The target is large ribosomal subunit protein uL5.

Target sequence: MKEAEMKANPMREILIDKVVINIGVGESGERHKKAYELLEQLTGQKPAITYAEKTIKNFGIRRGEAIGVKVTLRGEKAVKFLKDALSVKEFRLSRRQVGNGEFSFGIAEHIDLPGVSYDPDVGIFGMDVCVSLRRRGYRVARRRRARAKVGKDHRITKEETIEFLKSLGVEVA

Starting binder sequence: GYKERVRKALEFLKKYGGERFQDDIERLERMLERGSDDEVMYNYAISVMIRFLELNPDFEDDDDDQ

Co-folded model of the target and the binder:
Amino acid sequence: MKEAEMKANPMREILIDKVVINIGVGESGERHKKAYELLEQLTGQKPAITYAEKTIKNFGIRRGEAIGVKVTLRGEKAVKFLKDALSVKEFRLSRRQVGNGEFSFGIAEHIDLPGVSYDPDVGIFGMDVCVSLRRRGYRVARRRRARAKVGKDHRITKEETIEFLKSLGVEVA
Amino acid sequence: GYKERVRKALEFLKKYGGERFQDDIERLERMLERGSDDEVMYNYAISVMIRFLELNPDFEDDDDDQ
């Protein structure tokens, strides 16, 4: 709570809240098992099964159907996976992929991840990586009294999210 | 088959996804052009659809009414 700590708020303490990885699988059965095992192997954490909440006829997805597996990473695991996943994108994302305090991107083939090789028994899976950001505590030392005009949203903006990505070495075009 | 479902997924994403999904659309289109494995393309399309539904929890598809 010292003045020096407030002067060192370069990013307003924006941190990774979570990284959600999802692997879609269109058919139940053995492919689901392989996707589950792969995601656990890639992340070191047990995935959950994703069930369709709605029928989407164009995709042939029915409500209640198992359509994939996902894992939510936090802390150091999330940071490590995110950097590996960003390396697949060559640390380049488009502004279209960035929202307010969140961004997402797809990896079409999991074998592009560092240290992963093709296994004919597993095949190829695509995955979707969704990242949510948060602020660490208060953004700045709060003024103790109301000001006439400071409608400052404590939410993370798209521009702040882009600056966070740049701090990770990501080019955002 | 899977290829037809991928094309329908692309139509869906182009109609409802907006700019947020443009990179995914372009990637799926490139996979179709290159003749990528149909199952790989379809599974990736499912991954994208899951993200679409998570970002749009109130989405209603007119085709769901019978």

All structures and binding effects here are predicted rather than measured, and may be mistaken.

## Mutant 1

Problem: What happens when the binder takes four swaps: arginine 20 to tyrosine, tyrosine 42 to phenylalanine, alanine 45 to tyrosine and aspartate 65 to asparagine?

Solution: The mutant is predicted to destabilize the complex greatly, so the starting design remains the parent sequence. It has no reliable pose to inspect. Binder Arg20 normally forms a salt bridge with target Glu102, which tyrosine cannot reproduce, but any of the swaps could contribute.

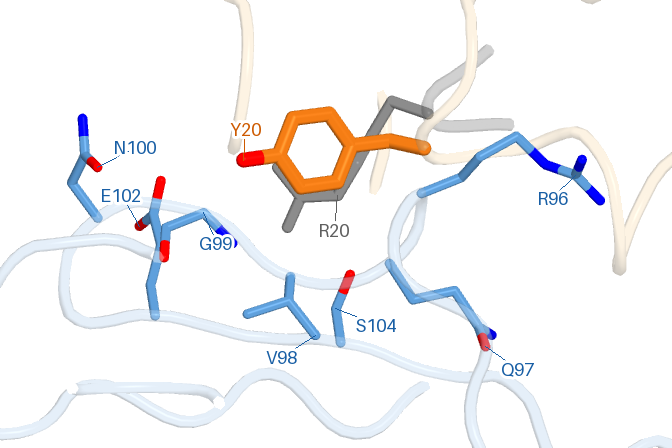
Arginine 20 to tyrosine, with the old side chain gray, the new one orange and target residues, including Gln97, Glu102 and Ser104, blue. Here and below, any dashes link polar atoms that lie close in one sampled model; the text goes by what most predictions agree on, which may be fewer bonds.

## Mutant 2

Problem: How does the binder fare with arginine 20 to glutamate and isoleucine 46 to methionine?

Solution: This pair is predicted to destabilize the complex and is dropped. Binder Glu20 only grazes target Arg96, giving up arginine's contacts with target Gln97, Glu102 and Ser104. Binder Met46 keeps isoleucine's packing and adds target Gly26, so the charge reversal looks the likelier cause.

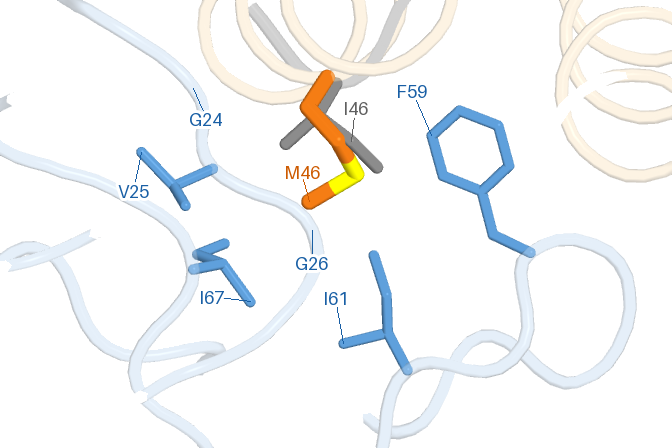
Isoleucine 46 to methionine beside target Gly24, Gly26, Phe59, Ile61 and Ile67.

## Mutant 3

Problem: What if isoleucine 46 to methionine is paired with aspartate 23 to glutamate?

Solution: Together they are predicted to stabilize the complex, and the mutant becomes the parent sequence. In helix 2, binder Glu23 keeps the salt bridge to target Arg96 and the hydrogen bond to target Ser94, and its longer chain now also packs against that serine. In helix 3, binder Met46 trades target Ile67 for Gly26 while staying against Gly24, Phe59 and Ile61. Either swap could supply the gain.

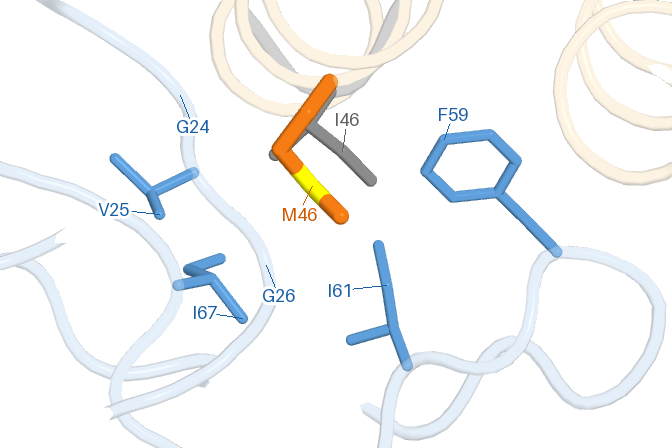
Isoleucine 46 to methionine among target Gly24, Gly26, Phe59, Ile61 and Ile67.

## Mutant 4

Problem: What follows from arginine 20 to lysine with glutamate 23 to glutamine?

Solution: The complex is predicted to be strongly destabilized, and the pair is discarded. No trustworthy pose emerges. Lysine keeps the charge but lacks arginine's broad hydrogen-bonding group, while neutral glutamine cannot form a salt bridge with target Arg96. Both changes may matter.

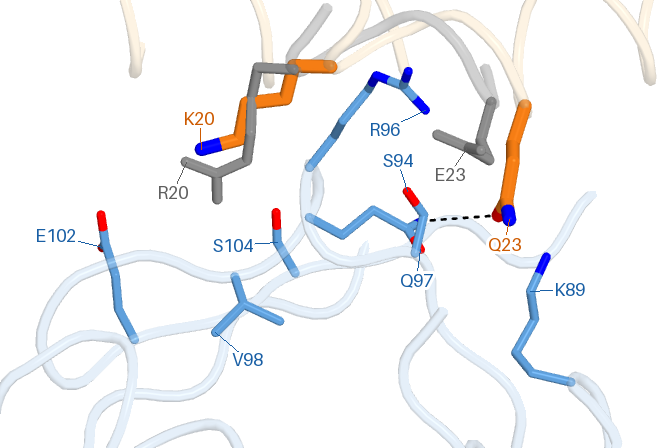
Arginine 20 to lysine and glutamate 23 to glutamine near target Ser94, Arg96, Glu102 and Ser104.

## Mutant 5

Problem: What is the effect of glutamate 39 to lysine with aspartate 63 to histidine?

Solution: Predicted stability is about the same, and the parent sequence stays. Binder Lys39 still lies against target Arg31 but loses the salt bridge, while His63 in the binder's tail loses a faint touch on target Asn58. A new salt bridge from binder Glu60 to target Lys54 may compensate.

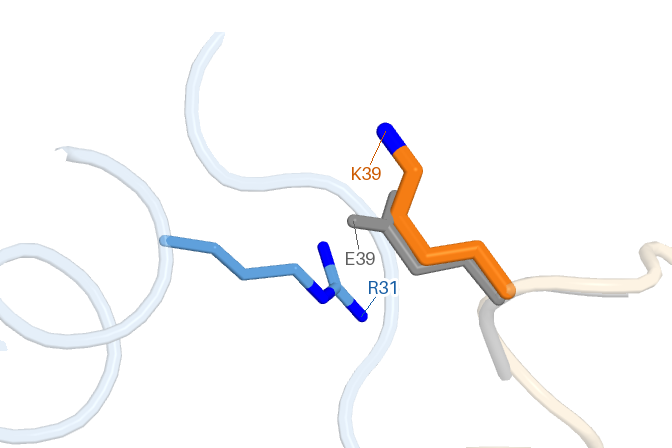
Glutamate 39 to lysine beside target Arg31.

## Mutant 6

Problem: What does glutamate 26 to glutamine do in helix 2?

Solution: It is predicted to leave stability essentially unchanged and is not kept. In the parent sequence, binder Glu26 only brushes target Arg96, and Gln26 has no lasting target contact. This peripheral charge appears dispensable.

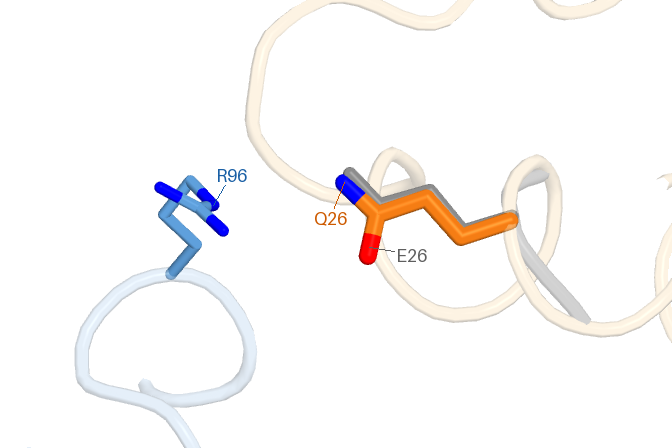
Glutamate 26 to glutamine near target Arg96.

## Mutant 7

Problem: How do arginine 20 to aspartate, tyrosine 42 to leucine, asparagine 43 to glutamine and methionine 46 to tyrosine act together?

Solution: They are predicted to destabilize the complex severely, and none is retained. The binder cannot be placed with confidence. Its Asp20 would bring negative charge toward target Glu102, and the other swaps reshape the face that meets target Gly24, Gly26 and Phe59. Their effects cannot be separated.

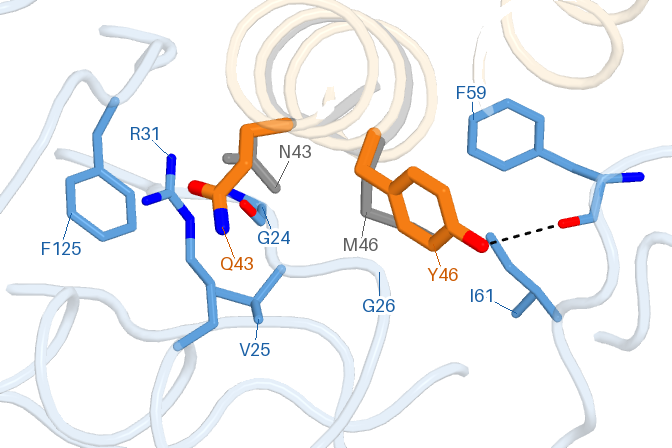
Methionine 46 to tyrosine and asparagine 43 to glutamine near target Gly24, Arg31, Phe59 and Ile61.

## Mutant 8

Problem: What comes of arginine 27 to glutamate in helix 2?

Solution: This single swap is predicted to stabilize the complex greatly and enters the parent sequence. Binder Arg27 sits close to target Lys89, another positive charge. Glutamate removes that pairing and still packs against target Ala108. No salt bridge to the lysine appears, so relief of repulsion is the likely explanation. The gain comes even though binder Arg5 loses a salt bridge with the target's own Glu27.

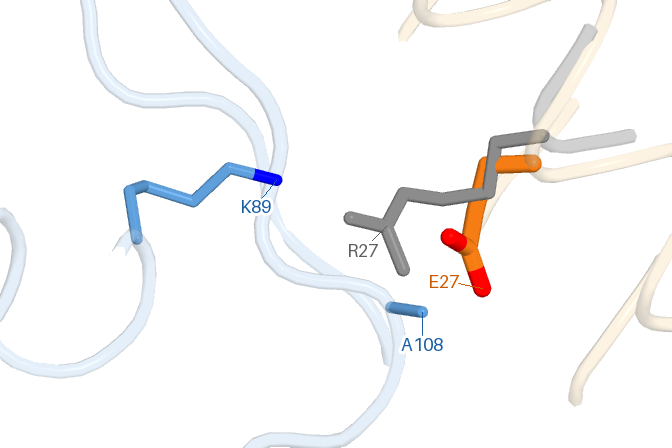
Arginine 27 to glutamate beside target Lys89 and Ala108.

## Mutant 9

Problem: Does aspartate 63 to leucine alter the complex?

Solution: No appreciable change in stability is predicted, so the parent sequence stands. Neither side chain makes steady contact with the target, which probably explains why this tail position accepts such different chemistry.

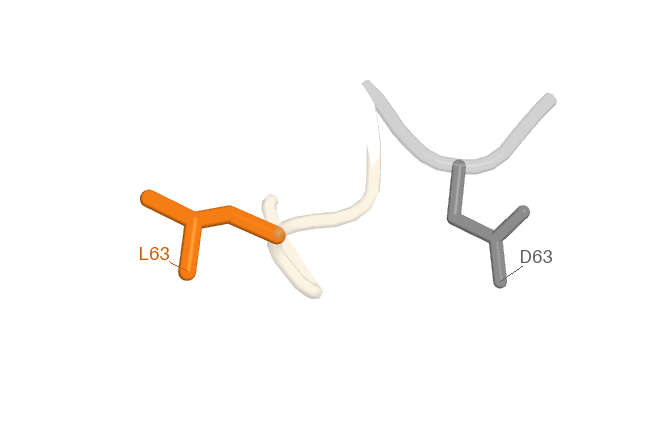
Aspartate 63 to leucine, with the old binder laid onto the new pose and no target residue close enough to draw.

## Mutant 10

Problem: What about glutamate 39 to leucine in helix 3?

Solution: The complex is predicted to be about as stable as before, and the swap is set aside. Binder Leu39 rests against target Arg31, as glutamate does. Taken with the lysine in mutant 5, this suggests that a negative charge is optional here.

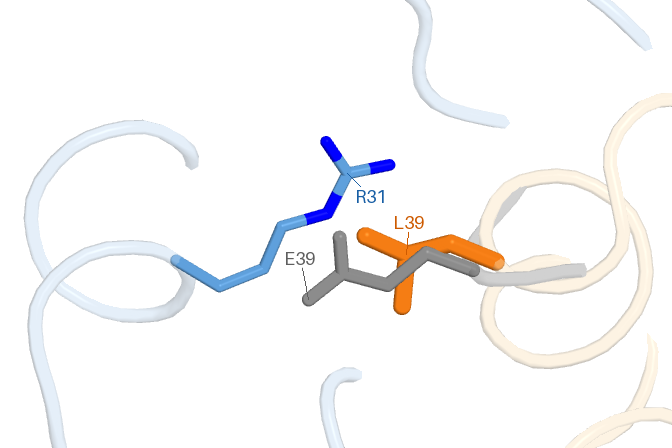
Glutamate 39 to leucine beside target Arg31.

## Mutant 11

Problem: How does lysine 8 to asparagine in helix 1 compare?

Solution: Its predicted effect on stability is negligible, and it is not adopted. Where lysine only skims target Asn58, binder Asn8 packs against it and hydrogen bonds to its backbone. Lost packing elsewhere, between binder Met31 and target Ala108 and between binder Ser47 and target Met127, may offset that bond.

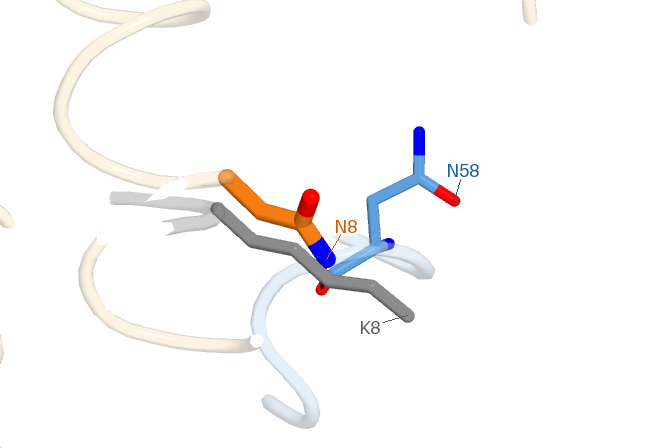
Lysine 8 to asparagine beside target Asn58.

## Mutant 12

Problem: What results from arginine 20 to tyrosine with methionine 46 to tryptophan?

Solution: A large destabilization of the complex is predicted, and both swaps are dropped. Binder Tyr20 keeps the contacts with target Gln97 and Ser104 but loses the Glu102 salt bridge. Binder Trp46 reaches target Val25 and Ile67, hydrogen bonding to the latter's backbone, while binder Tyr42 loses contact with target Phe59. The missing charge, the extra bulk or both may be responsible.

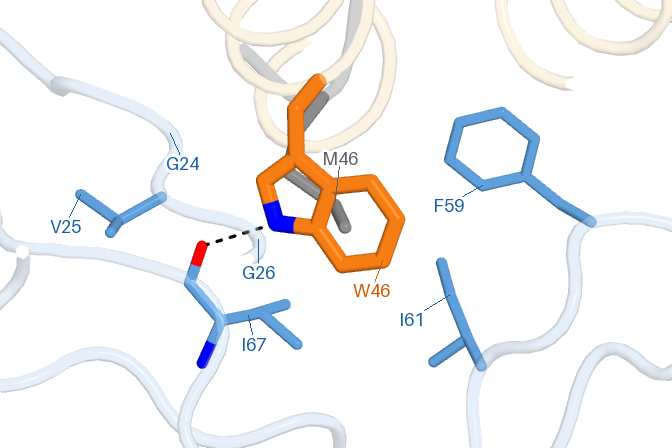
Methionine 46 to tryptophan among target Gly24, Val25, Phe59, Ile61 and Ile67.

## Mutant 13

Problem: What happens with arginine 5 to serine, glutamate 19 to glutamine, glutamine 22 to alanine and leucine 55 to tryptophan?

Solution: The set is predicted to destabilize the complex and is left behind. The first three positions keep their contacts. Binder Trp55 now presses on target Ser104, while binder Arg20 loses its hydrogen bond to that serine and its packing on target Gln97. Tryptophan may be displacing the arginine, although it is not tested alone.

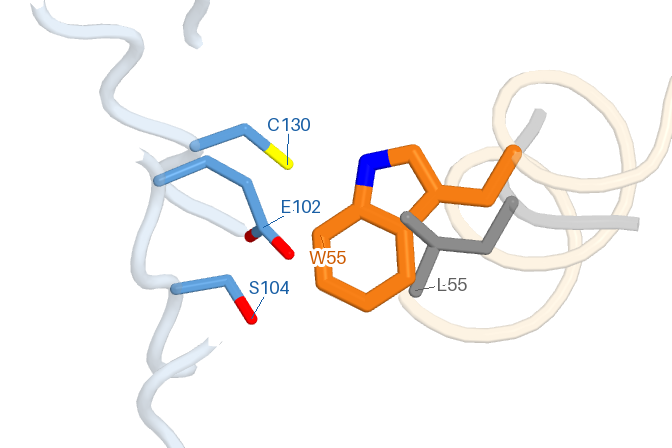
Leucine 55 to tryptophan near target Glu102, Ser104 and Cys130.

## Mutant 14

Problem: How does the complex respond to aspartate 24 to tryptophan, glutamate 39 to aspartate, alanine 45 to glutamate and glutamine 66 to leucine?

Solution: These swaps are predicted to destabilize it sharply, so the parent sequence holds. Binder Trp24 removes a like-charge pairing with target Asp128 and packs against target Ser104 and Phe105, but binder Arg20 comes away from target Gln97. Binder Asp39 no longer reaches target Arg31, and the other two new residues have no steady target contact. Crowding by tryptophan is one possible cause.

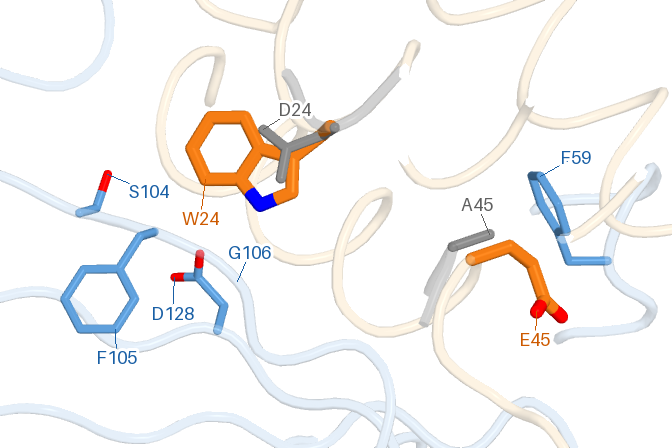
Aspartate 24 to tryptophan and alanine 45 to glutamate with target Phe59, Ser104, Phe105 and Asp128.

## Mutant 15

Problem: What does asparagine 43 to tryptophan do in helix 3?

Solution: It is predicted to destabilize the complex and is not carried forward. Binder Asn43 hydrogen bonds to target Arg31 and the backbone of target Gly24, and packs against target Phe125. Tryptophan replaces all of this with packing on target Val25 and Arg31. The site seems to suit a small polar group better than a large ring.

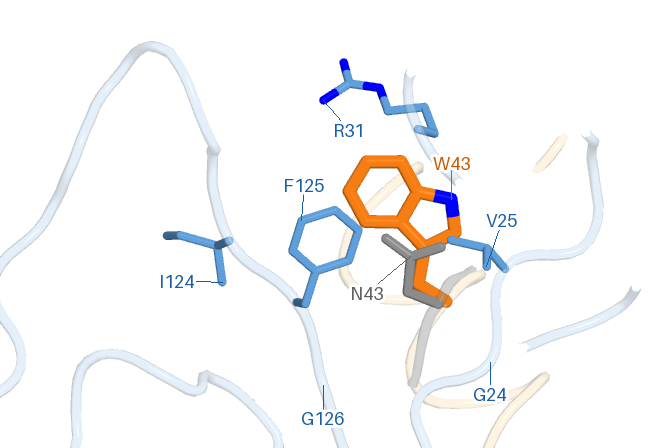
Asparagine 43 to tryptophan near target Gly24, Val25, Arg31 and Phe125.

## Mutant 16

Problem: What is the outcome of glutamate 23 to histidine with aspartate 65 to isoleucine?

Solution: The prediction is a destabilized complex, and the parent sequence is retained. Binder His23 hydrogen bonds to target Gln97 but loses target Ser94 and the Arg96 salt bridge, which binder Glu26 takes up. Since binder Asp65 only grazes target Lys57 to begin with, position 23 is the likelier source of the loss.

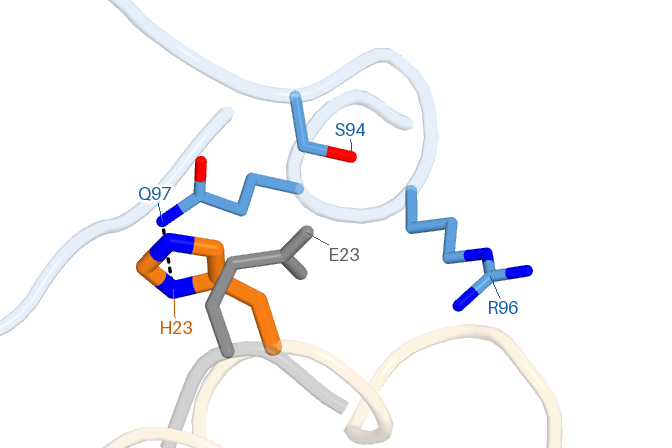
Glutamate 23 to histidine beside target Ser94, Arg96 and Gln97.

## Mutant 17

Problem: Does glutamine 22 to asparagine make a difference?

Solution: The swap is predicted neither to stabilize nor to destabilize the complex, and is not kept. Binder Asn22 packs against target Arg96 just as glutamine does, so the shorter amide appears sufficient.

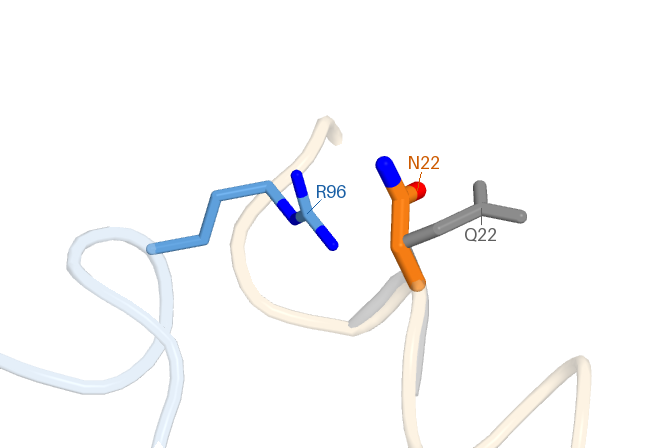
Glutamine 22 to asparagine beside target Arg96.

## Mutant 18

Problem: How does alanine 9 to leucine in helix 1 fare?

Solution: Predicted stability holds roughly level, and alanine stays. Both side chains touch target Phe59. With leucine, binder Phe12 shifts its contact from target Ile56 to Phe59, while binder Tyr42 and Met46 lose that ring. The added bulk seems only to redistribute the packing.

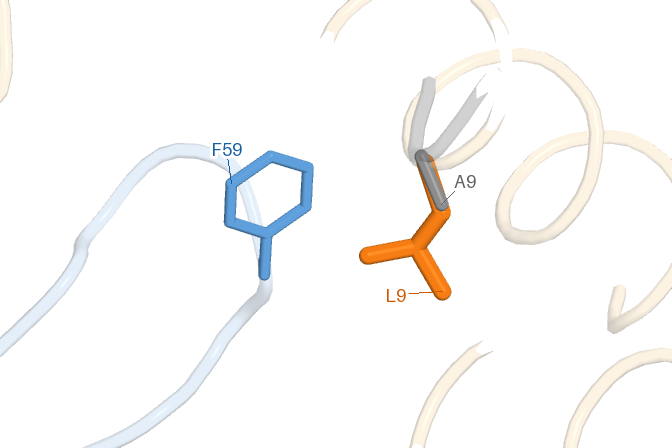
Alanine 9 to leucine beside target Phe59.

## Mutant 19

Problem: What follows from methionine 31 to arginine, tyrosine 42 to phenylalanine, leucine 53 to isoleucine and aspartate 63 to leucine?

Solution: The combination is predicted to stabilize the complex and becomes the parent sequence. Binder Arg31 keeps the packing on target Ala108 and adds a salt bridge to target Glu109. Binder Phe42 still meets target Gly26 and Phe59 without the hydroxyl, and binder Ile53 adds target Lys54 to its Ile56 contact. Binder Leu63, neutral by itself in mutant 9, still has no steady target contact. The new salt bridge and packing are plausible contributors, but neither is isolated.

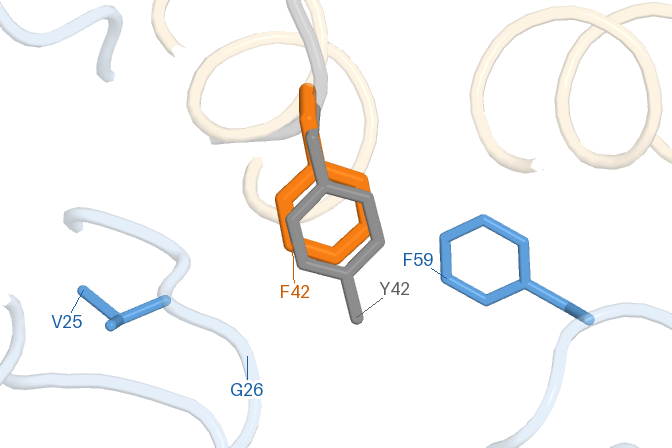
Tyrosine 42 to phenylalanine beside target Val25, Gly26 and Phe59.

## What the target wants

Mutant 19 is the best design overall and is predicted to form a far more stable complex than the starting binder. It carries the swaps from mutants 3, 8 and 19.

Final binder sequence: GYKERVRKALEFLKKYGGERFQEDIEELERRLERGSDDEVMFNYAMSVMIRFIELNPDFEDDLDDQ

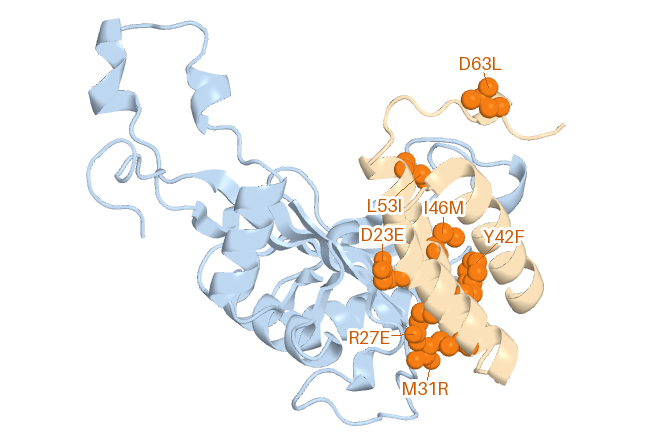
The whole final complex, with the target pale blue, the binder pale orange and side chains that differ from the start as orange spheres.

On binder helix 2, the predictions favor charges matched to the target. These are arginine at 20 for target Glu102 and Ser104, glutamate at 23 for target Ser94 and Arg96, and glutamate in place of arginine at 27 near target Lys89. Arginine at 31, facing target Glu109, is also favored, though only as part of a combination.

On helix 3, they favor a small hydrogen-bonding asparagine at 43 and nonpolar packing around it: phenylalanine at 42 and methionine at 46 against the target's Phe59 and nearby glycines, and isoleucine at 53 against target Ile56. Binder Ser47 bonds to the target backbone and binder Arg51 pairs with target Asp128, but neither is varied. Binder positions 8, 9, 22, 26, 39 and 63 tolerate some change with little predicted effect.

The predictions argue against a positive charge beside target Lys89, tryptophan at binder position 43, and giving up binder Arg20 or the acid at 23, although those last two are only changed alongside other swaps. Large rings at binder positions 24, 46 and 55 also call for caution, since every mutant carrying one is predicted to destabilize the complex, even when the ring makes new contacts.